Q: One leucine stands out on this target, a hydrogenase maturation protease from Desulfobacterales. How does the starting 93-residue minibinder meet it?
Target: MSHNAKKRIVCVGNRYRPEDSAGPMVYDQLVSDRLPRDIEVIDGGLAGLNLLRFIHGADRVVFIDAVNGFGPSNGVIVLDAKDASRHADTIFGHSAGLSYCLRVLPEVHDGKLPEIFVVGIEGTTDPDIILKAASMSLKIAAEGYSLK
Starting binder: NEEKEFIKEAIQEIMDLLEEKGIDIDPIEDPEEDFLDALNDDDASKEEIQKEAKKFIAAAKDEVVKNLDEEEQVEFEILFKALLYLVLFENPQ

In silico complex, binder last:
Amino acid sequence: MSHNAKKRIVCVGNRYRPEDSAGPMVYDQLVSDRLPRDIEVIDGGLAGLNLLRFIHGADRVVFIDAVNGFGPSNGVIVLDAKDASRHADTIFGHSAGLSYCLRVLPEVHDGKLPEIFVVGIEGTTDPDIILKAASMSLKIAAEGYSLK
Amino acid sequence: NEEKEFIKEAIQEIMDLLEEKGIDIDPIEDPEEDFLDALNDDDASKEEIQKEAKKFIAAAKDEVVKNLDEEEQVEFEILFKALLYLVLFENPQ
Repeated sequence: MSHNAKKRIVCVGNRYRPEDSAGPMVYDQLVSDRLPRDIEVIDGGLAGLNLLRFIHGADRVVFIDAVNGFGPSNGVIVLDAKDASRHADTIFGHSAGLSYCLRVLPEVHDGKLPEIFVVGIEGTTDPDIILKAASMSLKIAAEGYSLK
Repeated sequence: NEEKEFIKEAIQEIMDLLEEKGIDIDPIEDPEEDFLDALNDDDASKEEIQKEAKKFIAAAKDEVVKNLDEEEQVEFEILFKALLYLVLFENPQ
């Protein structure tokens, strides 16, 4: 099936670069388990323009990506599209690829934009953190997330 | 700069997707090279880069329309529109 599911988890990264492999590792974790029927998990590959194809037709998309510059936490952070699309001045910088995609999205998307969240993994690929990110991504894909 | 590198990677992504879909990329390779040359030319104007981007997109779109179904055409149209937007508004120096 092509990308017909309305709720999607898109794992972003380069599995051949340890510092950018968290998304691919979450992908591997998610596909090893039984998934809810209404949620699709997508290997999004590198954080490039290609990601825009995975947004078309969705109601909600959760991107999973390695992130930097969000503080001393060795954990999982959740951002909405607005926070993720702004390239904030950070000491180490966020991946510019996903930020460019999210910035371009309102200008090229036909119709209503889906809800978009980013589950960022900073500074680690510890199995417990990968499992946490996978679990959070499933919950957010199913239910959405409040960032109040 | 970082924006130019993102655009070059986008060109490569599009070429890779075309090959993945079984499209003959030979007609697109010269426009691709010309667009990359403009991006790599420090003296190229914004207008020159835009012109080469449009030529590349037109060549790629011609092959997409000839060879792919309407749903696949929509996928590529999203990418072409995004690529053009980046060149027009996030233009490399």

A: That leucine, L49, lies against F6 and A10 of binder helix 1 and L79 and A82 of helix 4. The site also includes the target's R53, Y100, V104 and V108. Every structure and binding effect here is a computed estimate, and none is measured.

Q: Would E3R, K81R and L83A together tighten or loosen the grip on the target?

A: Loosen it, the prediction says. The binder's R3 still touches target Y100 but brings positive charge near target R103, which may repel it. R81 keeps the salt bridge to target D110 and adds a hydrogen bond to the V108 backbone, while position 83 only grazes L49 before and after. No single change can be blamed.

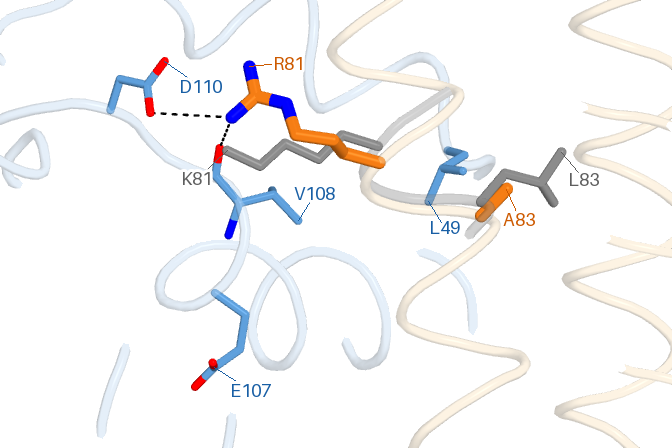
K81R and L83A near target L49, V108 and D110, with old side chains gray, new ones orange and target residues blue. In every panel, a dashed line is a polar contact in that particular model; the discussion ignores those that don't recur across predictions.

Q: Is the binder improved by L86V?

A: It appears not; predicted binding worsens. This helix 4 position trades target V104 for Y100, and the F6 contact with target G97 and the E75 salt bridge with target R53 disappear. Valine may be too short to fill the space.

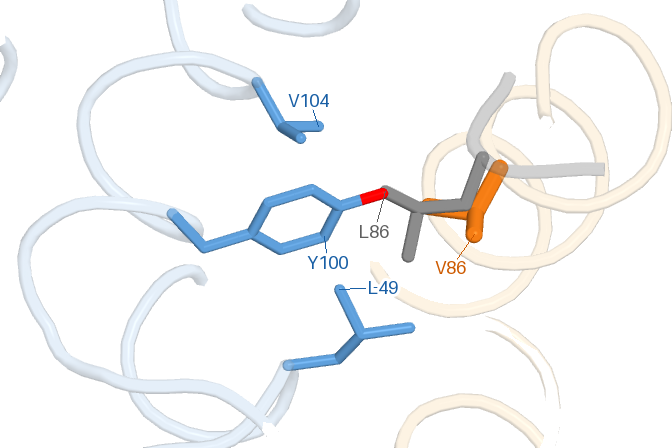
L86V beside target L49, Y100 and V104.

Q: Relative to the parent sequence, the best design so far, would E13I raise or lower binding?

A: Lower it, most likely, in the model. E13, in helix 1, hydrogen-bonds to the backbone of target L49 and N50. Isoleucine touches both residues but cannot make those bonds, which probably explains the loss.

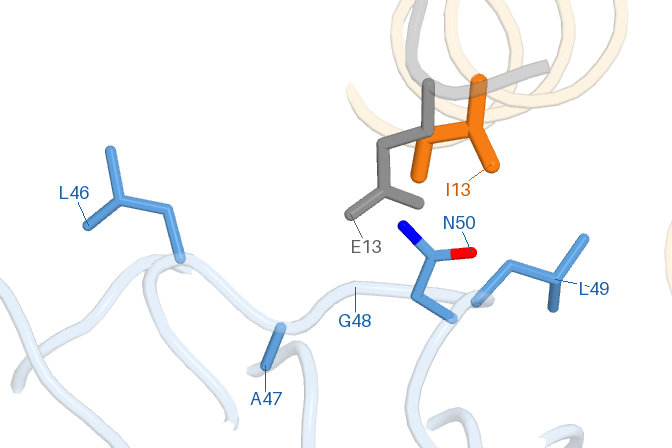
E13I beside target G48, L49 and N50.

Q: With E3H, is binding tightened or loosened?

A: Seemingly neither, as computed. Histidine keeps the contact with target Y100 and adds a hydrogen bond to it, and binder L86 now meets Y100 too. The new bond may merely replace one to water. The parent sequence stays.

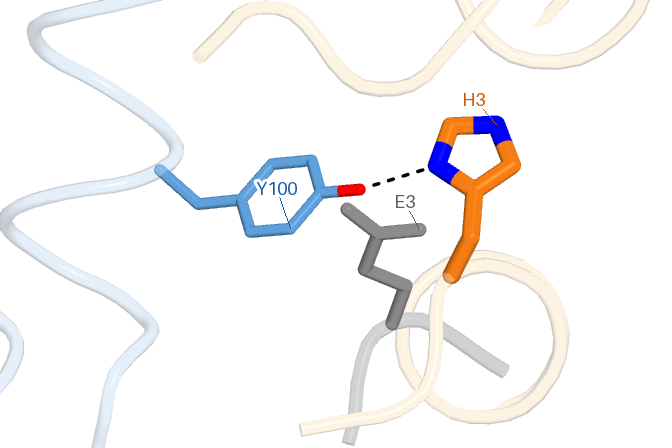
E3H beside target Y100.

Q: Would E3V, I78L and Y85H tighten or loosen the grip?

A: Tighten it, by prediction, so this variant becomes the parent sequence. V3 offers a nonpolar surface to target Y100. Position 78 keeps target L52 and exchanges H56 for the greasier V108, while H85 touches V104 and E107 as tyrosine does. Better hydrophobic matching is plausible, but the credit belongs to the set.

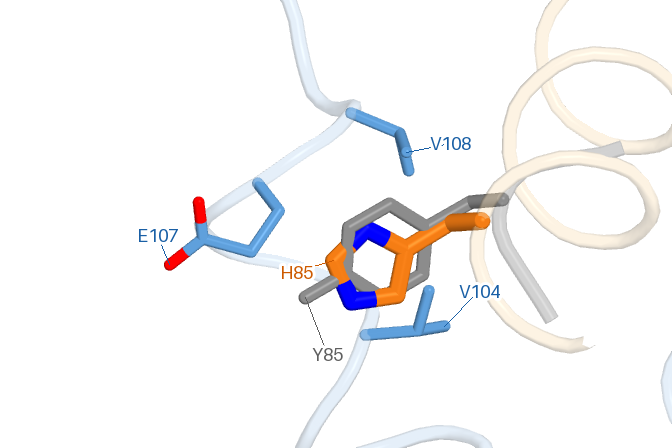
Y85H beside target V104, E107 and V108.

Q: Is the binder improved by L17I, L78M and L83V?

A: Apparently not; modelled binding weakens. I17, in helix 1, draws back from target R53, M78 swaps target V108 for H56, and V83 remains marginal at L49. Binder K81 also loses its salt bridge to D110. Any of these losses could matter.

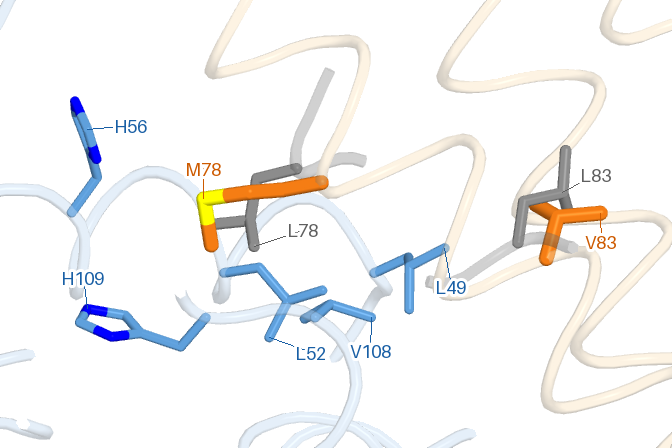
L78M and L83V near target L49, L52, H56 and V108.

Q: Would A10V, K21E and L86K be expected to raise or lower binding?

A: Lower it sharply, most likely. The model finds no reliable placement for this variant, so there are no new contacts to read. In the parent sequence, A10 sits against target L49, K21 brushes M1, and L86 skims L49 and Y100. Valine might crowd L49, or lysine might bury a charge, but both are guesses.

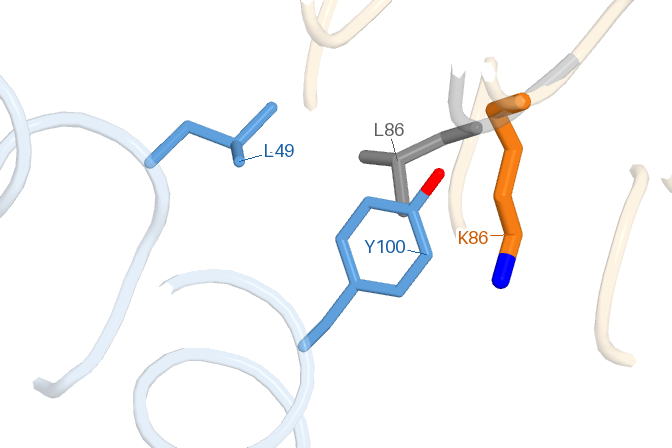
L86K with target L49 and Y100.

Q: With E2D, E75P and H85Y, is binding tightened or loosened?

A: Neither, by the look of the prediction, and none is kept. Binder position 2 no longer sits near the like charge of target D89 and just grazes Y100. P75 mostly lets go of target R53, Y85 keeps V104 and E107, and binder E13 gains contact with N50. Proline usually strains a helix, so gains and losses may be cancelling.

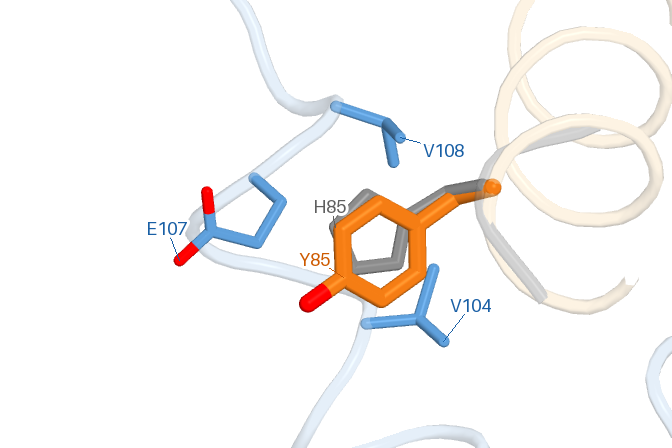
H85Y beside target V104, E107 and V108.

Q: Would E13R tighten or loosen the grip?

A: Loosen it, according to the model. Arginine touches target N50 but gives up G48 and the backbone hydrogen bonds, and binder L79 loses R53. Backbone NH groups at the start of a helix, where L49 and N50 sit, generally welcome an acceptor, which neither arginine nor isoleucine supplies.

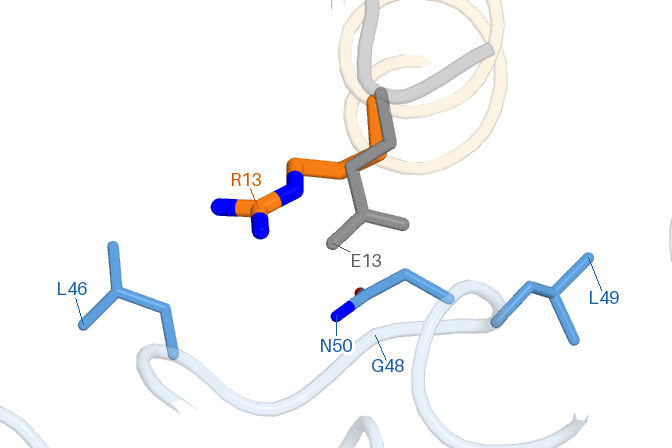
E13R beside target G48, L49 and N50.

Q: Is the binder improved by E72D, H85W and L86Y?

A: It appears so in the prediction, and all three enter the parent sequence. Y86 goes beyond leucine's glancing contacts, resting on target Y100 and V104 and hydrogen-bonding to the Y100 backbone. W85 lays a larger ring on V104 and E107, while position 72 loses its faint touch on M1. Binder L79 gains L52 and F6 loses G48. The aromatic rings are the likely contributors, though neither is tested alone.

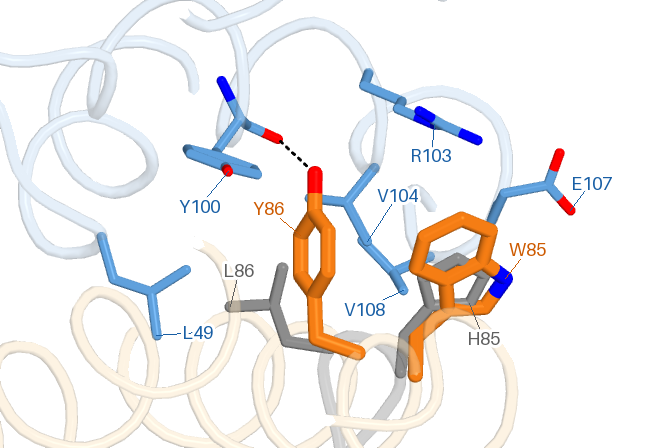
H85W and L86Y near target Y100, V104 and E107.

Q: Relative to the parent sequence, would Q12R raise or lower binding?

A: Neither; predicted binding is likely unchanged, and Q12 stays. Neither side chain makes lasting contact with the target from this helix 1 position, so the added charge seems to have no partner.

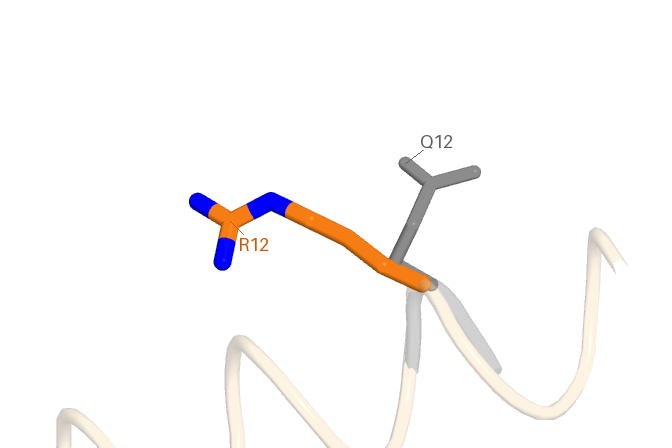
Q12R, with no target residue close enough to draw.

Q: With A10P, E75G and L79A, is binding tightened or loosened?

A: Greatly loosened, by the look of it, and no dependable complex is predicted. In the parent sequence, A10 meets target L49, E75 meets R53, and L79 covers L49, L52 and R53. Proline and glycine can destabilize helices, and alanine removes most of a central hydrophobic side chain, but their effects cannot be separated.

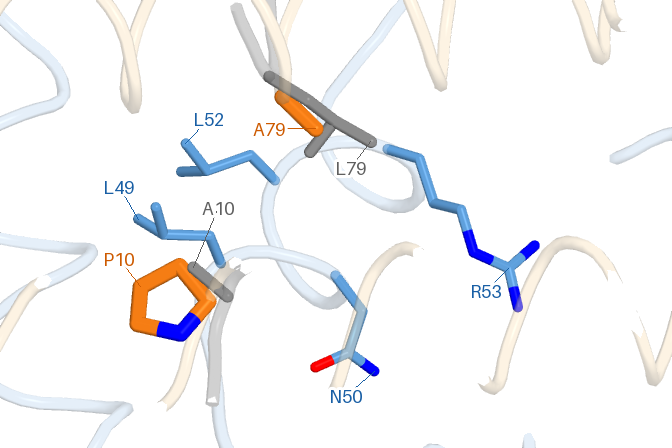
L79A and A10P with target L49, N50, L52 and R53.

Q: Would A10G tighten or loosen the grip?

A: Tighten it, in the model, and the change is carried forward. Position 10 itself now hardly reaches target L49, but binder I14 gains contact with L49, and F6 with G48 and C101. Removing the methyl group probably lets helix 1 settle closer. That would fit the losses in variants carrying valine or proline here, although those include other changes.

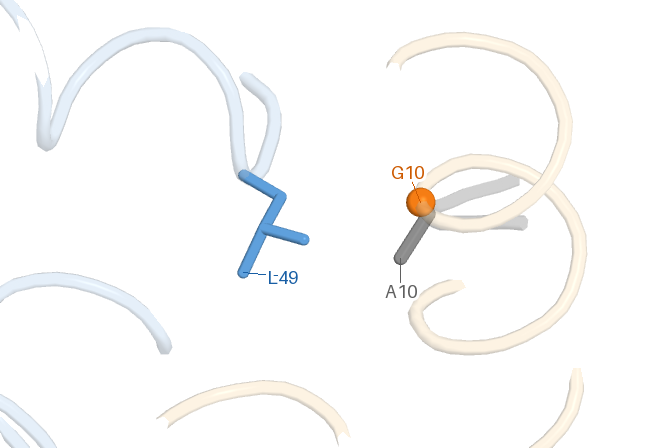
A10G beside target L49.

Q: Is the binder improved by E13D?

A: It appears not; predicted binding stays about level, and E13 remains. Aspartate loses contact with target G48 but keeps the backbone hydrogen bonds to L49 and N50. Set beside isoleucine and arginine, this suggests that the carboxylate matters more than its exact reach.

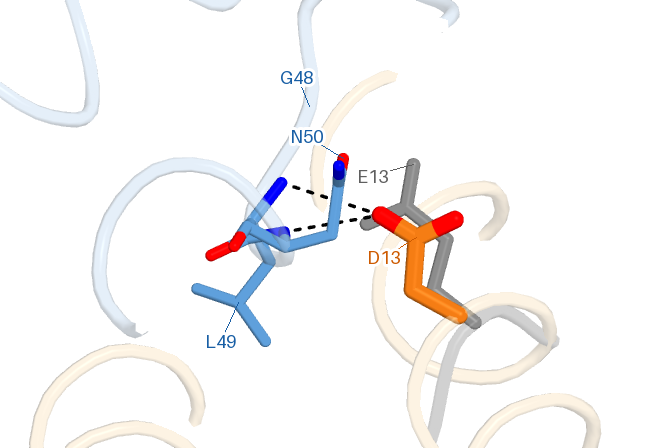
E13D beside target G48, L49 and N50.

Q: Would E75I be expected to raise or lower binding?

A: Raise it, most likely, and this variant becomes the parent sequence. By this stage E75 lies against target H56 with no salt bridge to R53. Isoleucine touches M1, R53 and H56, plausibly using their nonpolar surfaces. Binder F76 gains M1 and W85 gains V108, though L79 loses R53.

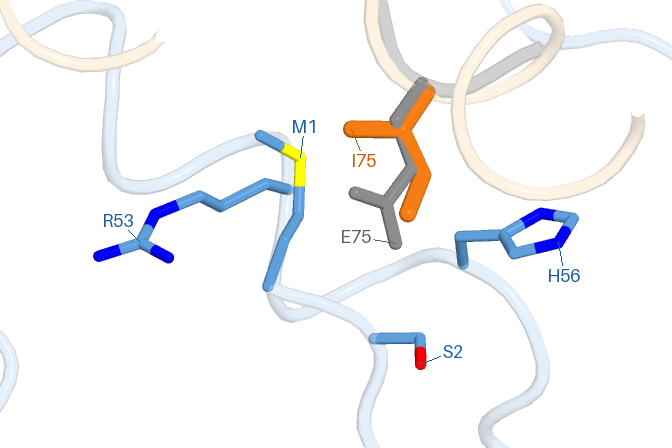
E75I beside target M1, S2, R53 and H56.

Q: Which design is best overall?

A: That last variant, which carries E3V, A10G, E72D, E75I, I78L, Y85W and L86Y. Its predicted binding is far better than that of the start, and its interface is modelled with confidence.
Final binder: NEVKEFIKEGIQEIMDLLEEKGIDIDPIEDPEEDFLDALNDDDASKEEIQKEAKKFIAAAKDEVVKNLDEEDQVIFELLFKALLWYVLFENPQ

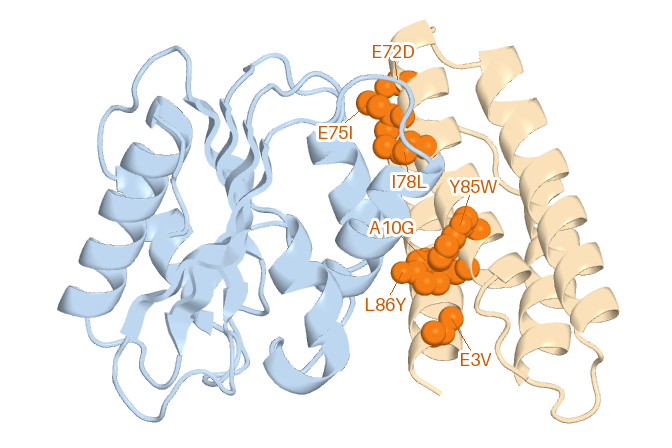
The final complex, with the target pale blue, the binder pale orange and side chains that differ from the start as orange spheres.

Q: What does this target want from a binder?

A: The predictions favor hydrophobic cover for target L49 and L52, supplied by binder F6, I14, L78, L79 and L83, with glycine at 10 leaving room. They favor a carboxylate at 13 for the backbone of target L49 and N50, and isoleucine over glutamate at 75, against M1, R53 and H56. Each of the preferences at 10, 13 and 75 rests on single changes.

With less certainty, because the changes come in groups, they favor large aromatics at 85 and 86 over target Y100, V104 and V108, and valine at 3. Salt bridges from binder K81 to target D110 and from binder E90 to target R103 border the final interface.

The predictions argue against losing the hydrogen-bond acceptor at 13 or shortening 86 to valine. Larger residues at 10, alanine at 79 and positive charge at 3 or 86 also look risky, though each appears only alongside other changes.